Substitutions in a minibinder against a bacterial cyclic nucleotide-binding domain-containing protein

Target sequence: MKTLDVVIAEHPFFSGFDPAHTALIAGCGRIAAYQPGEFLFQAGLPADDFFLLRRGTVALELEVPGRGPFRFGTATAGEVIGWSWLFPPYEWQFDARAIDAVGVVRFDGACLRGKCEADPVLGYAVMKAFAGVLVDRFIDTRLQLVDVYGHRG

Starting binder sequence: GRRPTREERIQRQLNEAQIEYQQAFQEAVMEYLRALRELERAEDFDIEDFYRATREFLREFHQLQRDYYERIRRVLAS

Here is the predicted structure of the unmutated complex.
Amino acid sequence: MKTLDVVIAEHPFFSGFDPAHTALIAGCGRIAAYQPGEFLFQAGLPADDFFLLRRGTVALELEVPGRGPFRFGTATAGEVIGWSWLFPPYEWQFDARAIDAVGVVRFDGACLRGKCEADPVLGYAVMKAFAGVLVDRFIDTRLQLVDVYGHRG
Amino acid sequence: GRRPTREERIQRQLNEAQIEYQQAFQEAVMEYLRALRELERAEDFDIEDFYRATREFLREFHQLQRDYYERIRRVLAS
Repeated sequence: MKTLDVVIAEHPFFSGFDPAHTALIAGCGRIAAYQPGEFLFQAGLPADDFFLLRRGTVALELEVPGRGPFRFGTATAGEVIGWSWLFPPYEWQFDARAIDAVGVVRFDGACLRGKCEADPVLGYAVMKAFAGVLVDRFIDTRLQLVDVYGHRG
Repeated sequence: GRRPTREERIQRQLNEAQIEYQQAFQEAVMEYLRALRELERAEDFDIEDFYRATREFLREFHQLQRDYYERIRRVLAS
């Protein structure tokens, strides 16, 4: 069984982190797993975590009254989900549900905020990593948009 | 032409929502990258300025996503 430090160090989200910073953040995390169909989180519930995906596929869904779930995307190994813990009203905006067996590192948001507040260099590194995820997602989303428009309906 | 079906109208509205979201997202990313370049050129670089700029970008993205998801819900419920 891999230690939490090894699991975190292997995740692409931390590829640019100082090892000392990785160790501090590891103290806020724990390994967790989900079976197919289980929710990592659900819209409207309090958001106080974020997740680094290690394996498996997570469906990103919106519950639509009268219609049921609508899948707007997926997340897989190497990706990060869960930004709602950073901003008011600190509630999840969508459902995240395991499609298959999913393994993650789940971080306590309050723990991480406390460490980032105590160490602004760490705080910047964490925020920069999240920003990098969004920049990369923009590139991927742009490619997906082009495919949709090129598709014969 | 022919009047679109409900399904065709919904698909068009979803496409429009996605395009507008991606355009707003692109603008936010470009603004953030510009802000970072300005900070990096400053001789009195302060890590707190980078932290603040990055936090503001993440806050803006959060709001854009929230608005986009609400629009998707509204379109699908119509």

All structures and binding effects described here were computed, not measured.

1. R55L, in the binder's second helix, ranked better than the starting design. The arginine had only grazed target L86 and F87, whereas leucine settled against F87 and M127. A compact hydrophobic side chain probably suited this nonpolar patch better than a long, charged one. The variant became the parent sequence.

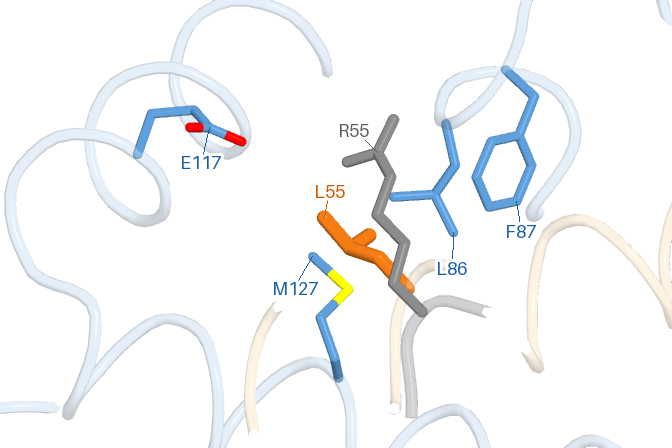
R55L near target L86, F87 and M127, with the old side chain gray, the new one orange and target residues blue. The close-ups each come from a single predicted structure, whose polar contacts are dashed; some don't hold up in repeat predictions, and the text doesn't count them.

2. R59K with R73E, both in helix 2, ranked worse, and the parent sequence was kept. Lysine preserved the contact with target F87. Glutamate lay against target L62 but could not replace the hydrogen bond that R73 donated to the backbone of target Q93, a plausible cost, although neither substitution was tested alone.

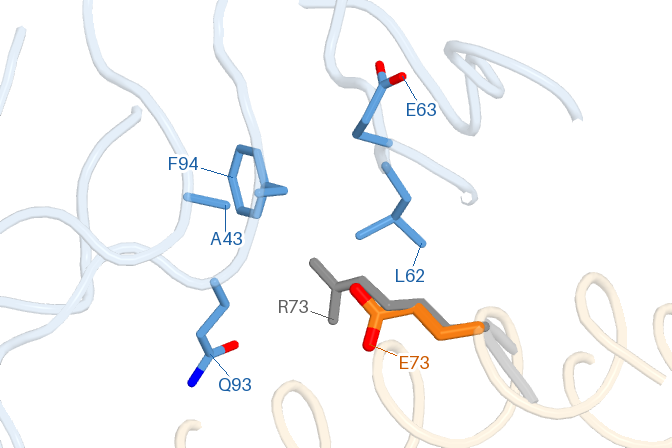
R73E with target L62, E63 and Q93.

3. Combining L58A and A77E gave a far worse ranking. Binder L58 had reached target F87, M127, F130 and A131; alanine reached only F87, and binder Y51, F57 and R66 each lost a contact too. Position 77 merely brushed target V64 and P65 in either form, so a gap in the hydrophobic center of the interface seemed the likelier cause.

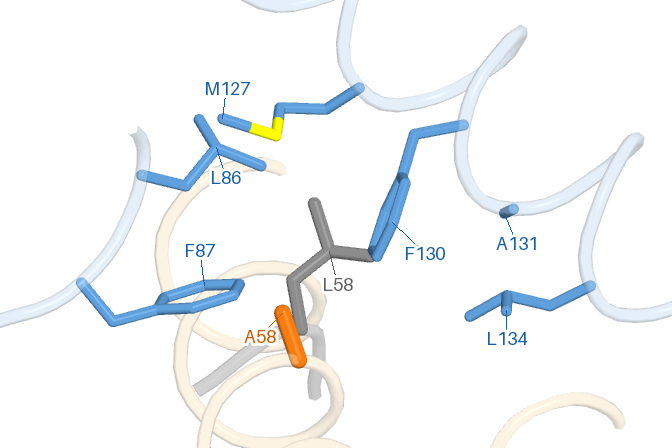
L58A among target F87, M127, F130 and A131.

4. E48R and L58I together ranked better and formed the new parent sequence. Arginine rested on target P120, which glutamate had hardly reached. Isoleucine kept target F87 and M127 and traded F130 and A131 for L134, preserving hydrophobic bulk in a different shape. In helix 1, binder Q11 also gained hydrogen bonds to the target backbone at V146 and V148. The credit could not be divided between the substitutions.

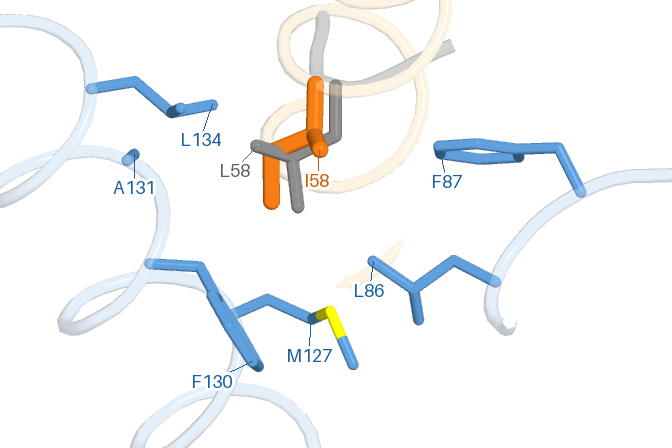
L58I among target F87, M127, F130, A131 and L134.

5. F50Y left the ranking about the same and was not adopted. Either ring lay against target Y124, and the added hydroxyl apparently found nothing useful to do.

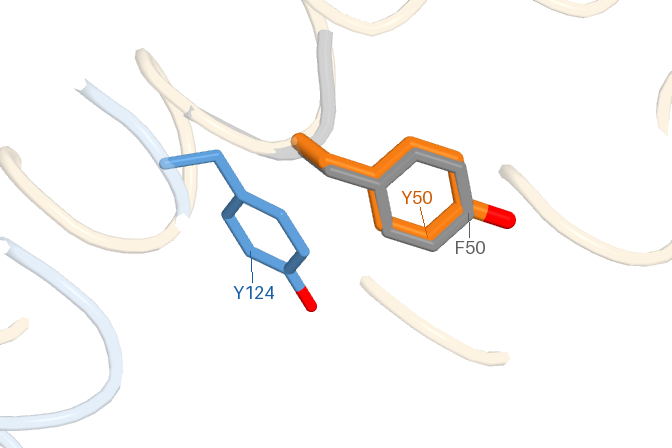
F50Y beside target Y124.

6. The pair F57W and R59N ranked worse than the parent sequence. Phenylalanine had touched target A131 and V135, but tryptophan held only A131, perhaps because the larger ring fitted poorly against that helix. Asparagine still met target F87. Farther away, binder Q11 lost both of its bonds to the target backbone, and L14 lost target V148.

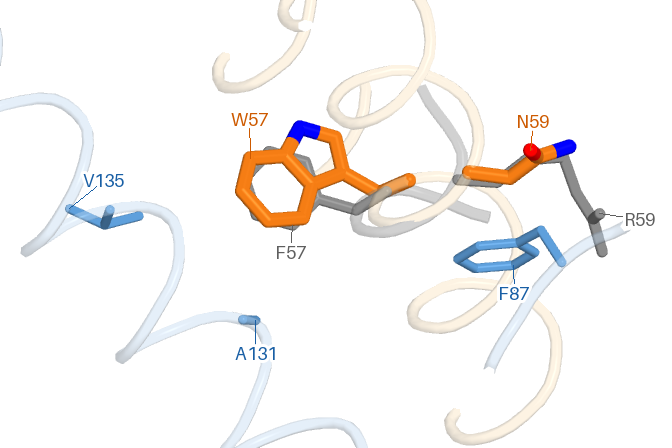
F57W and R59N with target F87, A131 and V135.

7. Q22L, in helix 1, combined with F50Y ranked about level with the parent sequence, which stayed in place. Leucine kept target F138 and exchanged R142 for T141 and L145, while Y50 again met target Y124. Other helix 1 contacts came and went. Since F50Y alone had been neutral, position 22 seemed to accept either a polar or a nonpolar side chain.

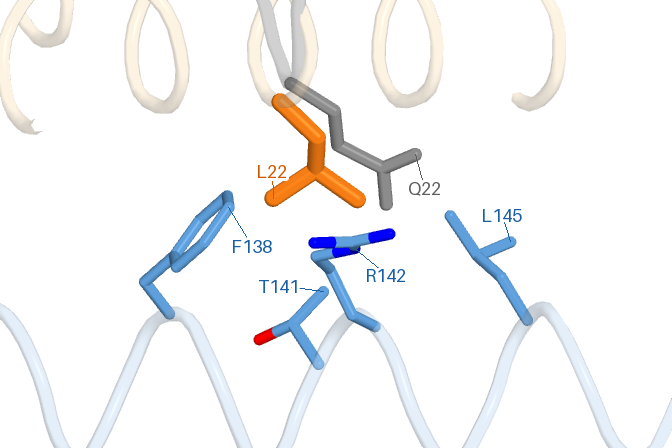
Q22L with target F138, T141, R142 and L145.

8. R6Y, near the binder's N-terminus, made no real difference to the ranking and was not retained. It removed a positive charge close to target R67, leaving a tyrosine that just skimmed target Y149. Any repulsion there was presumably minor.

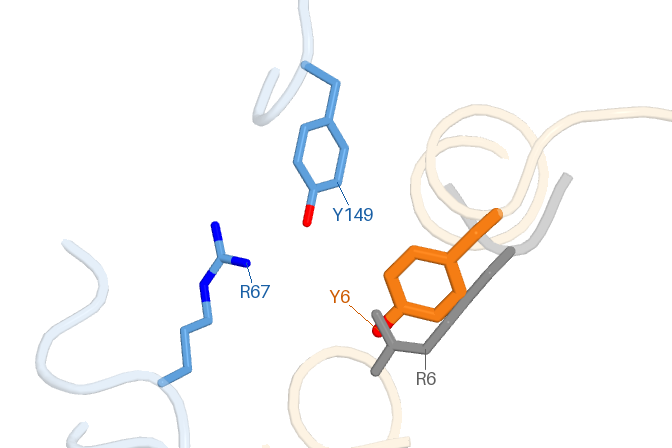
R6Y near target R67 and Y149.

9. With R6V and Y51H, the design ranked far worse. Valine made no lasting contact. Binder Y51 had hydrogen-bonded to target E117 while lying against G123, Y124 and M127. The shorter histidine bonded instead to the target backbone at P120 and Y124, losing E117 and M127. Given the tolerance of position 6 in round 8, the loss of Y51 was the stronger suspect.

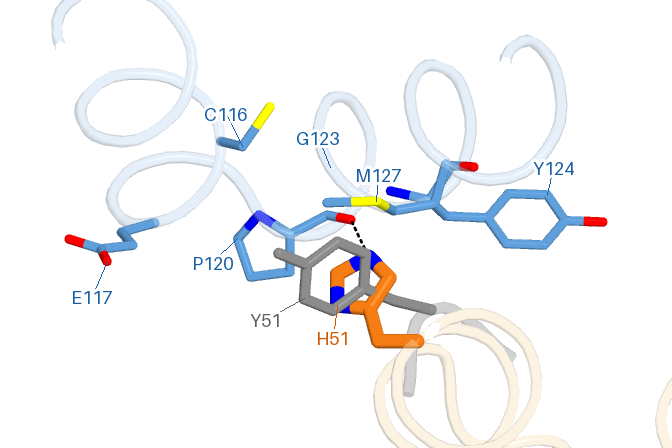
Y51H with target E117, P120, G123, Y124 and M127.

10. R6K plus Y51F also ranked far worse. Lysine found no stable partner. Phenylalanine retained target G123, Y124 and M127 but, lacking a hydroxyl, lost E117. This suggested that the ring alone was insufficient, although the second substitution and some reshuffled helix 1 contacts left room for doubt.

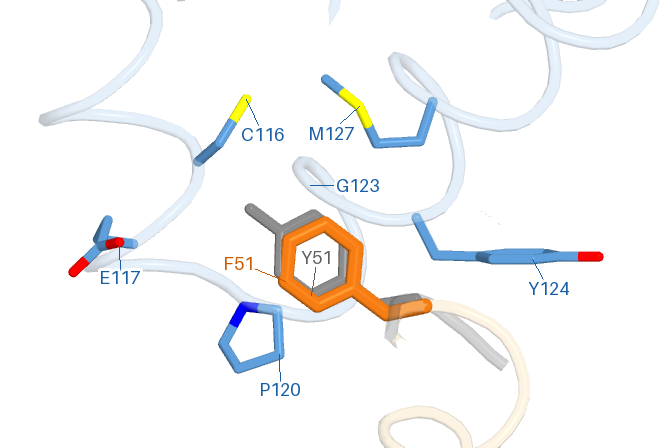
Y51F with target E117, G123, Y124 and M127.

11. The ranking was essentially unchanged by Y21E with I72F, and neither was carried forward. Glutamate gave up the tyrosine's contact with target F138, while phenylalanine, late in helix 2, kept target L62 and F70 and added V146. A loss and a gain may have cancelled, or both may have mattered little.

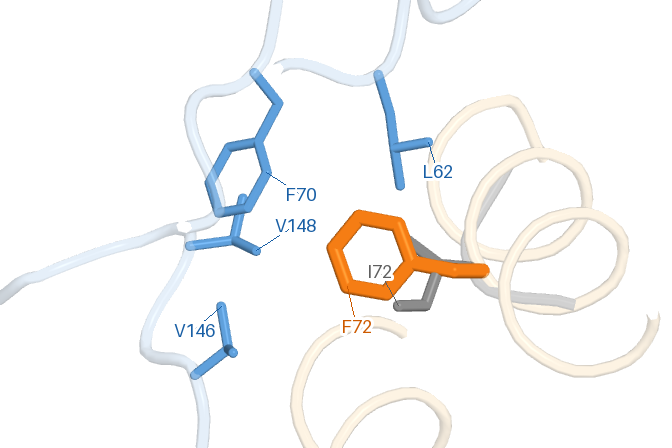
I72F with target L62, F70 and V146.

12. N15Y with L76K ranked far worse, and the complex could no longer be placed reliably. Binder N15 had been only marginally in contact with target V146, whereas L76 had nestled among target V64, R67, F70 and V148. A lysine would bring positive charge into a largely nonpolar site beside an arginine, but without a trustworthy structure, a clash from the tyrosine could not be excluded.

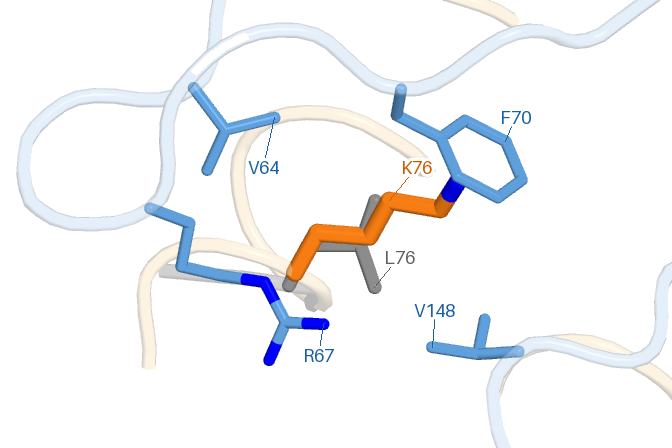
L76K, overlaid on the parent sequence's pose, with target V64, R67, F70 and V148.

13. Introducing R48G and Y51L produced a far worse ranking. The binder shifted on the target: glycine lost target P120, and leucine kept only M127 of the tyrosine's partners. Glycine may also have loosened helix 2. Still, like histidine and phenylalanine before it, leucine lacked the bond to target E117.

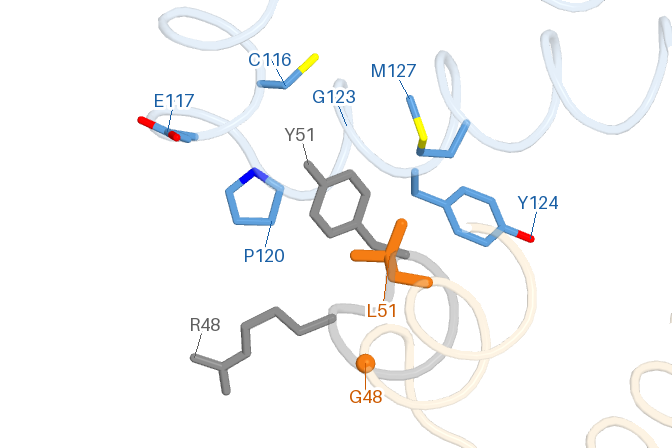
Y51L and R48G with target E117, P120, Y124 and M127.

14. F61L and R73L, both in helix 2, ranked worse. The smaller side chain at 61 held target L134 but lost F138. L73 touched target L62 and V64 but, as in round 2, the bond to the Q93 backbone was gone. Binder Q11 and Q18 also lost bonds to the target backbone, so several losses may have contributed.

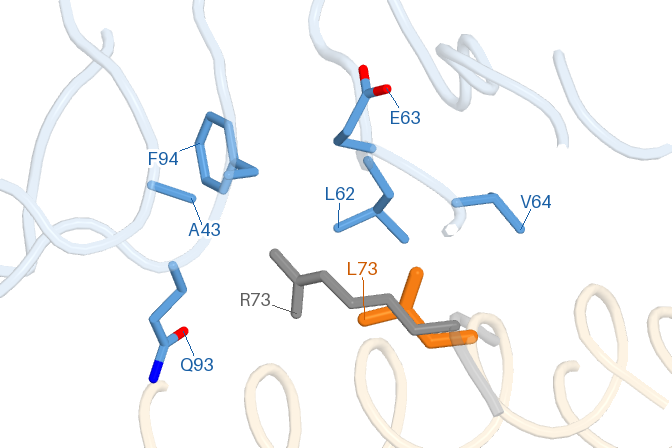
R73L with target L62, V64 and Q93.

15. F25Y paired with I58D ranked far worse. In helix 1, tyrosine kept target F138, lost V135 and gained a hydrogen bond to the L134 backbone. Aspartate retained only target F87, losing M127 and L134. Placing a short, charged side chain in this hydrophobic site was the more probable penalty, consistent with round 3.

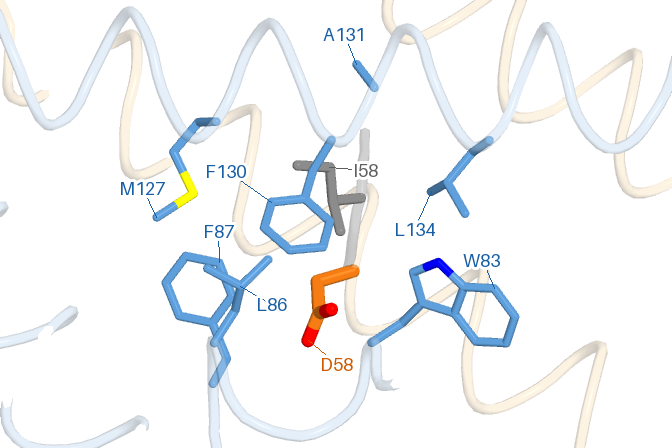
I58D among target F87, M127 and L134.

16. F25Q with I47V ranked better and replaced the parent sequence. Glutamine kept target F138 but lost V135, while binder Q26 and V29 picked up F138 and Q22 let it go. Valine, early in helix 2, added target V121 to the existing contacts with P120 and Y124. A closer fit there was possible, but these modest changes did not clearly explain the gain.

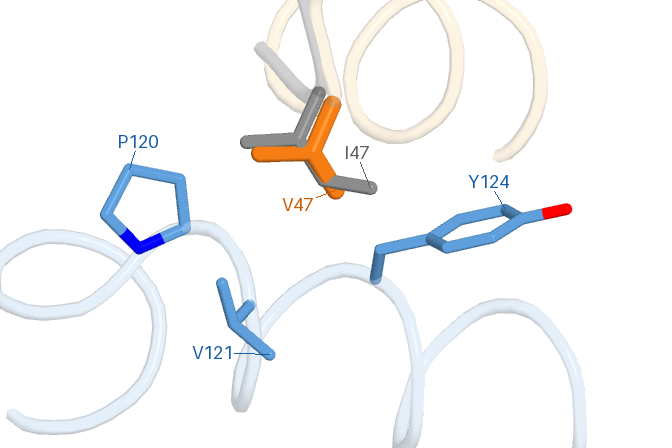
I47V with target P120, V121 and Y124.

The round 16 design was the best overall. Carrying F25Q, I47V, E48R, L55 in place of R55, and L58I, it ranked far better than the start and had a confidently predicted interface.

Final binder sequence: GRRPTREERIQRQLNEAQIEYQQAQQEAVMEYLRALRELERAEDFDVRDFYRATLEFIREFHQLQRDYYERIRRVLAS

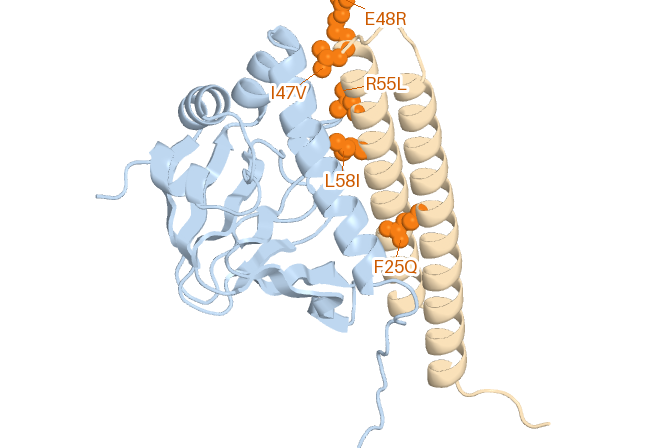
The final complex, with the target pale blue, the binder pale orange and side chains that differ from the start as orange spheres.

Against this target, the predictions favored an interface carried mainly by binder helix 2. At its center, leucine at 55 and isoleucine or leucine at 58 covered target F87 and M127, with phenylalanines at 57 and 61 meeting the target helix from A131 to F138. At one end, V47 and R48 sat over target P120, and tyrosine was preferred at 51, possibly for its bond to target E117, although that bond was not seen in the final model. At the other end, hydrophobic side chains at 72 and 76 covered target F70, and arginine at 73 bonded to the target Q93 backbone. Binder H62 and Y69 also made extensive contacts but were never varied, while positions 6, 22 and 50 tolerated the neutral substitutions described above.

The predictions argued against small or charged side chains at 58, replacing Y51 and placing lysine at 76, and more mildly against resizing F57 or F61 or replacing R73. Each of those warnings rested on paired substitutions, so the individual assignments remained inferences.